Scientist: The target is a DUF3144 domain-containing protein.

Target sequence: MNFHEMVQRFAAALPGTDSFKQANADCEAIIRDQPFQAGAAFLVAGFCRSYVLIYEDQGLEHDFALRNQRQLLEYMNSLQAALATCDHAIAHQALIEVVTHYARSERIF

Starting binder: SEDEEIRMQLSTAIYAFLSKHGGSAEGFPEEVAEAMKEFVAKAVNSEVSLEDAFEALEDFLEALEENGIEPPEELEEILEEYQ

All structures here are modelled, and every binding outcome is a prediction drawn from them rather than a measurement.

What does leucine in place of the binder's Ser11 do?

Colleague: It is predicted to strengthen binding, so this mutant becomes the parent. In the first helix, serine lies against target Asn77, whereas leucine meets target Ser78 and probably buries more surface. Nearby, binder Met8 shifts from target Glu74 to His101, and binder Thr12 loses its hydrogen bond to target Asn77.

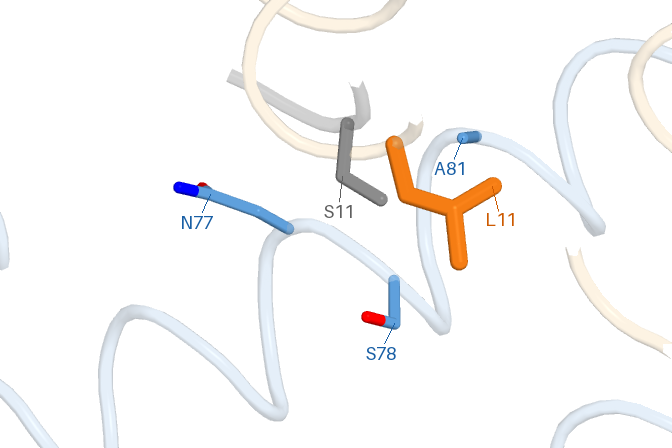
Leucine in place of Ser11 near target Asn77, Ser78 and Ala81, with the old side chain gray, the new one orange and target residues blue. The close-ups each come from a single predicted structure, whose polar contacts are dashed; only those that persist from model to model count as bonds in the text.

Scientist: On that parent, what about valine in place of Met8 and leucine in place of Ala41?

Colleague: Predicted affinity falls sharply. Methionine reaches target Tyr75 and His101, while the shorter valine meets Glu74. Position 41, in the second helix, touches target Ile90 either way. Lost reach may matter, but neither change is isolated.

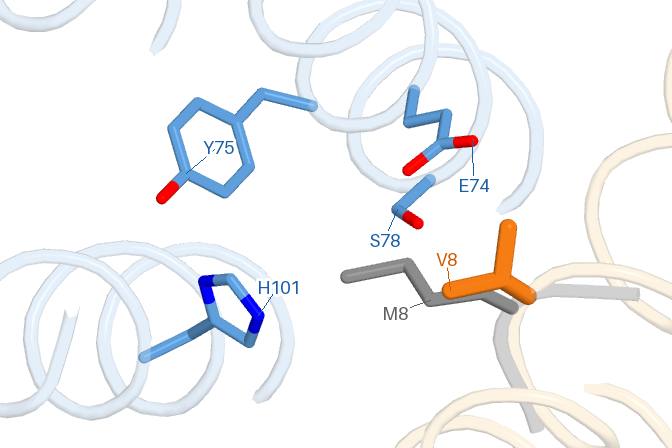
Valine in place of Met8, with target Glu74, Tyr75 and His101.

Scientist: And leucine in place of Val40, glutamate in place of Ala41, threonine in place of Val44 and phenylalanine in place of Leu75?

Colleague: That scores far below the parent, with no reliable binding arrangement. The first three positions originally touch target Thr85, Ile90 and Gln93 respectively, while position 75, in the fourth helix, has no consistent partner. Added polarity may suit the second helix's nonpolar face poorly.

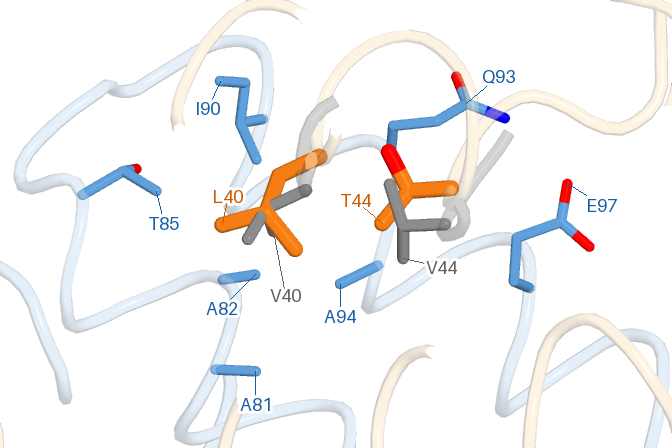
Threonine in place of Val44 and leucine in place of Val40, with target Thr85, Ile90 and Gln93.

Scientist: What about leucine in place of Glu4, serine in place of Leu11, glutamate in place of Lys37 and glycine in place of Ser46?

Colleague: This mutant is predicted to bind far more weakly, and its placement is uncertain. In the parent, Glu4 and Lys37 form salt bridges with target Arg104 and Asp87, Leu11 touches target Ser78, and loop residue Ser46 hydrogen-bonds to target Glu97. Any of these changes could contribute.

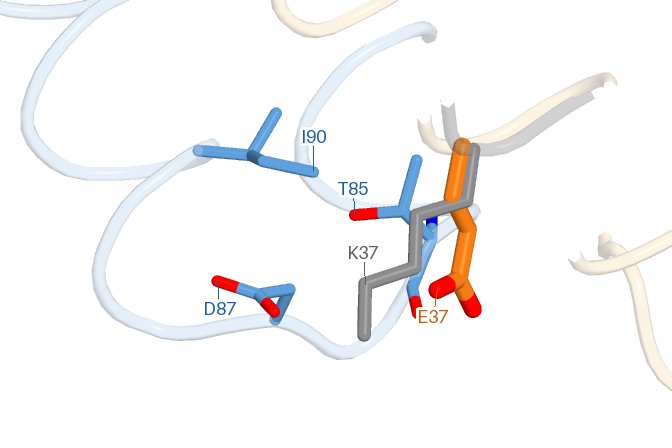
Glutamate in place of Lys37, with target Thr85, Asp87 and Ile90.

Scientist: Glutamate in place of Val40, alone?

Colleague: It is predicted to be strongly deleterious, leaving no dependable model of the complex. Valine rests against target Thr85. Glutamate would probably bury a charge there without a partner to repay the loss of water.

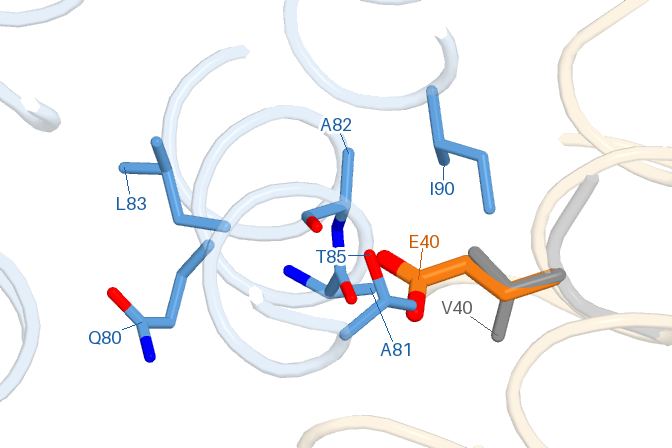
Glutamate in place of Val40, overlaid on the parent's pose, with target Ala81, Thr85 and Ile90.

Scientist: How about proline in place of Glu4 with valine in place of Met8?

Colleague: The pair scores far below the parent and cannot be placed reliably. It removes the side chains that reach target Arg104, Tyr75 and His101, and proline may also disturb the first helix. Both mutants carrying Val8 fare badly, though each has another change.

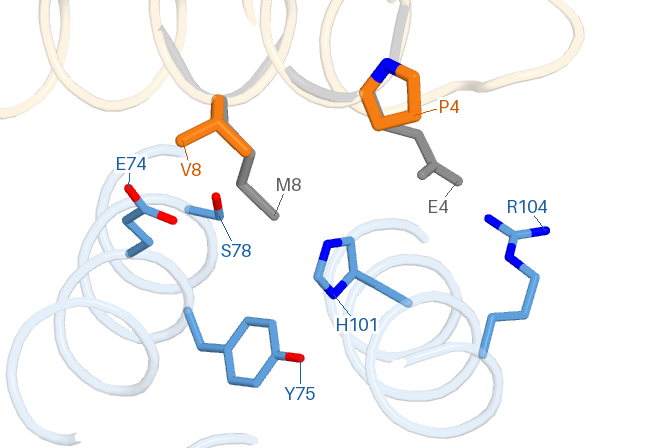
Valine in place of Met8 and proline in place of Glu4, overlaid on the parent's pose, with target Tyr75, His101 and Arg104.

Scientist: And arginine in place of Leu18?

Colleague: Predicted affinity falls steeply, and no trustworthy arrangement emerges. This first-helix leucine only grazes target Ala84, so lost contact explains little. A long, charged side chain may be hard to accommodate beside that small nonpolar residue.

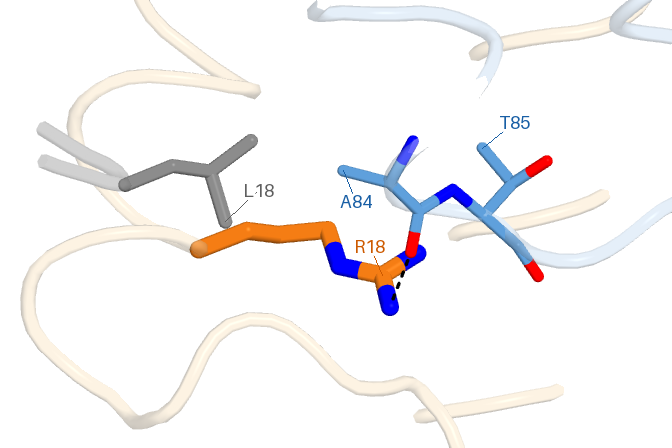
Arginine in place of Leu18, with target Ala84 and Thr85.

Scientist: What happens with leucine in place of Glu4, alanine in place of Gly23, aspartate in place of Gly27 and glycine in place of Ser49?

Colleague: Together they are predicted to be neutral, so the parent stays. Leu4 gives up the salt bridge to target Arg104 and brushes His101, suggesting that bridge is dispensable. In the binder's loops, position 23 still skims target Ala84, Ser24 settles against it, and positions 27 and 49 have no lasting contact.

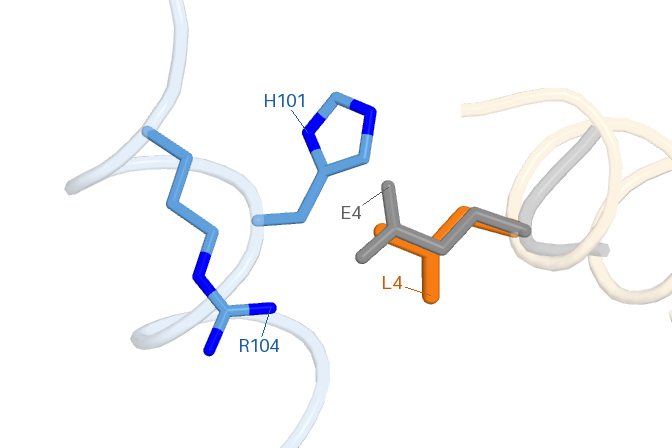
Leucine in place of Glu4, with target His101 and Arg104.

Scientist: Lysine in place of Ala41?

Colleague: It scores about level with the parent and is not kept. Like alanine, lysine touches target Ile90, perhaps using its hydrocarbon stem while its charge stays in water.

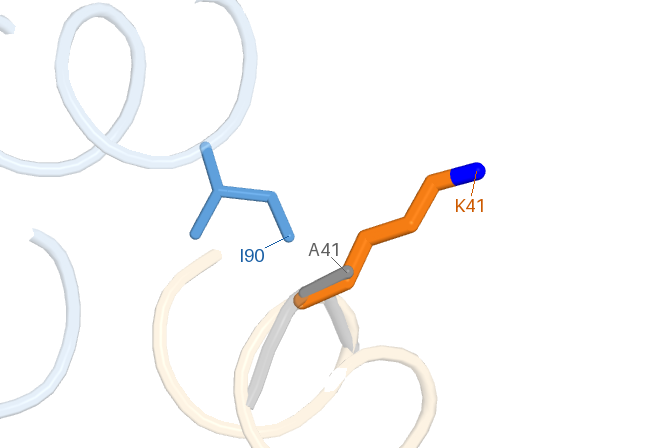
Lysine in place of Ala41, with target Ile90.

Scientist: What about glutamate in place of Lys37 and aspartate in place of Asn45?

Colleague: They are predicted to weaken binding greatly, leaving the new contacts uncertain. The parent's Lys37, in the second helix, touches target Thr85 and pairs with Asp87, while its loop residue Asn45 meets target Gln93. Glutamate could repel target Asp87, which fits both mutants carrying it, though neither isolates it.

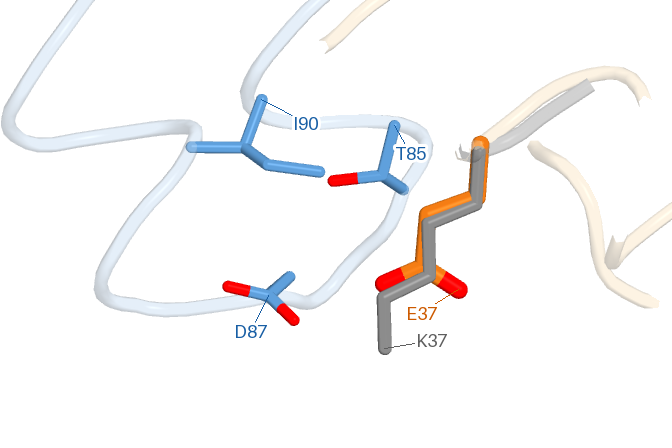
Glutamate in place of Lys37, with target Thr85, Asp87 and Ile90.

Scientist: And threonine in place of Ser19, asparagine in place of Lys37, leucine in place of Ala41 and phenylalanine in place of Val44?

Colleague: This mutant scores far below the parent, without a credible pose. Binder Ser19 only brushes target His4. Likelier causes are losing the salt bridge to target Asp87, or crowding target Ile90 and Gln93 with larger side chains.

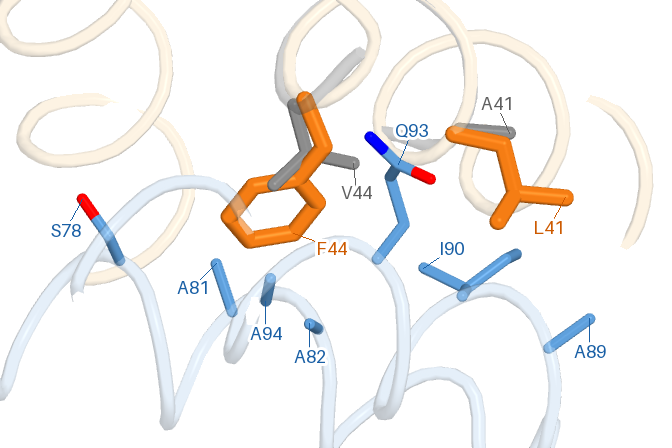
Phenylalanine in place of Val44 and leucine in place of Ala41, overlaid on the parent's pose, with target Ile90, Gln93 and Ala94.

Scientist: What does alanine in place of Val44 do?

Colleague: It is predicted to bind much more weakly. Valine sits against target Gln93, whereas alanine scarcely reaches target Gln93 and Glu97. Removing two methyl groups probably leaves this spot underfilled.

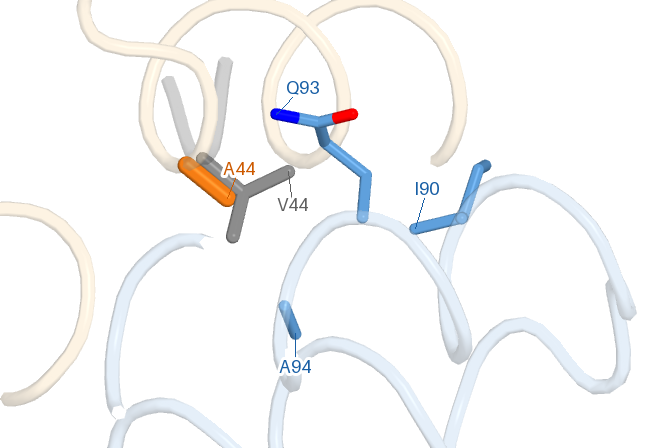
Alanine in place of Val44, with target Ile90, Gln93 and Ala94.

Scientist: Phenylalanine in place of Ile14?

Colleague: Predicted affinity is essentially unchanged, and the parent stays. From the first helix, the ring makes fuller contact with target Ala81 than isoleucine does, and binder Tyr15 gains a hydrogen bond to target Gln8. Extra contact brings no clear benefit here.

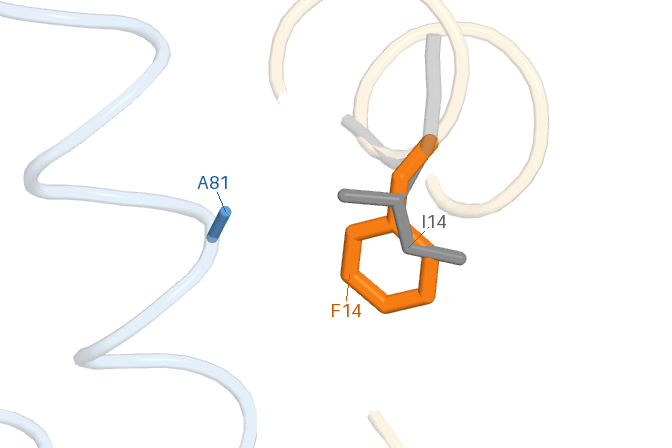
Phenylalanine in place of Ile14, with target Ala81.

Scientist: How about serine in place of Thr12, threonine in place of Ser24, phenylalanine in place of Met36 and isoleucine in place of Val44?

Colleague: Predicted affinity rises sharply, and this becomes the parent. In the second helix, Phe36 lies against target Ala84 and Thr85, where methionine has no consistent contact. Ile44 keeps target Gln93 and adds Ala94. Positions 12 and 24 remain peripheral, the former skimming target Asn77 and the latter target Ala84 and now Cys86. Better nonpolar packing plausibly explains the gain, though no single change can be credited. It comes despite binder Glu4 losing its salt bridge and Met8 returning to target Glu74.

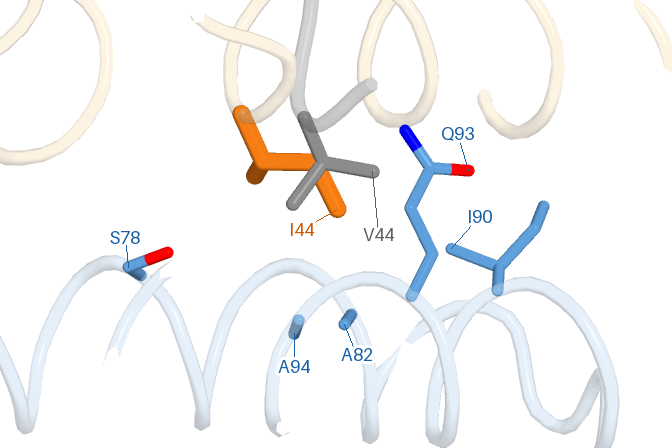
Isoleucine in place of Val44, with target Ile90, Gln93 and Ala94.

Scientist: On that parent, what about leucine in place of Ala43 and glutamate in place of Asp52?

Colleague: The mutant is predicted to bind more tightly and becomes the parent. Neither position, in the second and third helices respectively, steadily touches the target before or after, so their contacts don't explain it. The effect may be indirect: binder Tyr15 gains hydrogen bonds to target His4 and contact with Gln80, while binder Ile14 loses its packing against target Ala81.

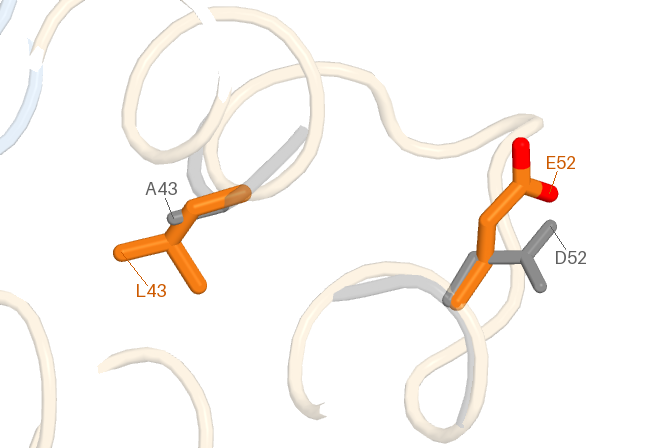
Leucine in place of Ala43 and glutamate in place of Asp52, with no target residue near enough to draw.

Scientist: And threonine in place of Ser12 with methionine in place of Ile44?

Colleague: That is predicted to be strongly deleterious. Position 12 grazes target Asn77 either way. Methionine keeps target Ala94 but trades Gln93 for Ala82 and Ile90. Hydrogen bonds disappear between binder Tyr15 and target His4, and from the backbones of binder Ala41 and Ser46 to target Gln93 and Glu97. The longer side chain may push the binder out of position, though it isn't tested alone.

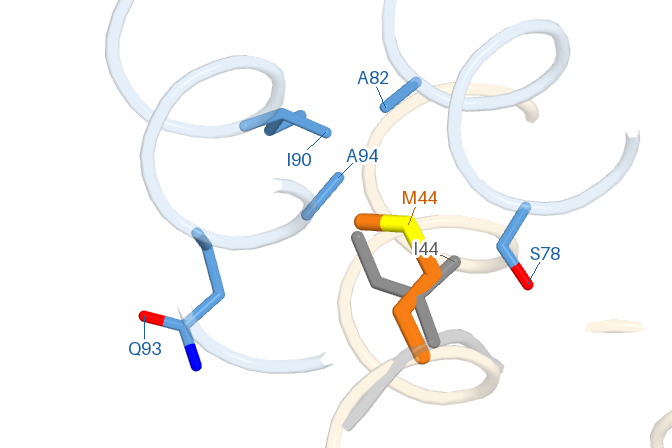
Methionine in place of Ile44, with target Ala82, Ile90, Gln93 and Ala94.

Scientist: Which design comes out best overall?

Colleague: The parent carrying Leu11, Ser12, Thr24, Phe36, Leu43, Ile44 and Glu52. It scores far above the starting binder, and its interface is modelled with confidence.

Its sequence: SEDEEIRMQLLSAIYAFLSKHGGTAEGFPEEVAEAFKEFVAKLINSEVSLEEAFEALEDFLEALEENGIEPPEELEEILEEYQ

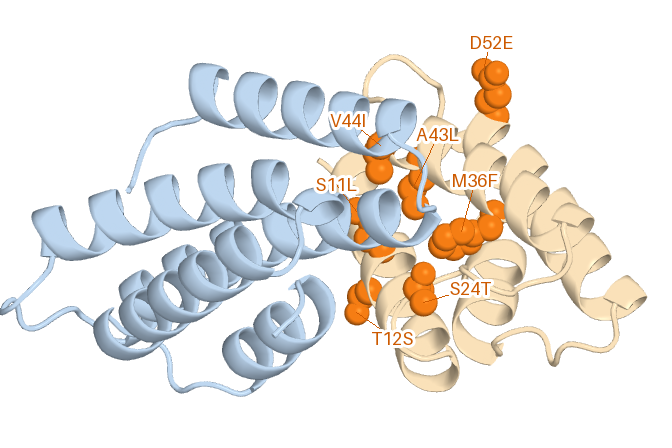
The final complex, with the target pale blue, the binder pale orange and side chains that differ from the start as orange spheres.

Scientist: So what does this target want from a binder?

Colleague: The predictions favor well-fitted nonpolar side chains on two helices. On the binder's first helix, Leu11 covers target Asn77 and Ser78, Leu18 meets target Ala84, and Met8 reaches target Glu74. On the second, Phe36 and Val40 gather around target Thr85, while Ile44 meets target Gln93 and Ala94. Position 44 seems to need a medium, branched nonpolar residue, whereas position 41 accepts alanine or lysine.

Around that packing, the favored design keeps polar partners: aromatic Tyr15 hydrogen-bonding to target His4 and Gln8, positive Lys37 beside target Asp87, and small Ser19 and Ser46 bonding to target His4 and Glu97. The loop backbone at Gly23 and Ala25 bonds to target Gln80 and Ala84.

The predictions argue most directly against arginine at binder position 18, glutamate at 40 and alanine at 44. Less certainly, because other changes accompany them, they disfavor shortening Met8, removing the positive charge at 37, and putting threonine, methionine or phenylalanine at 44.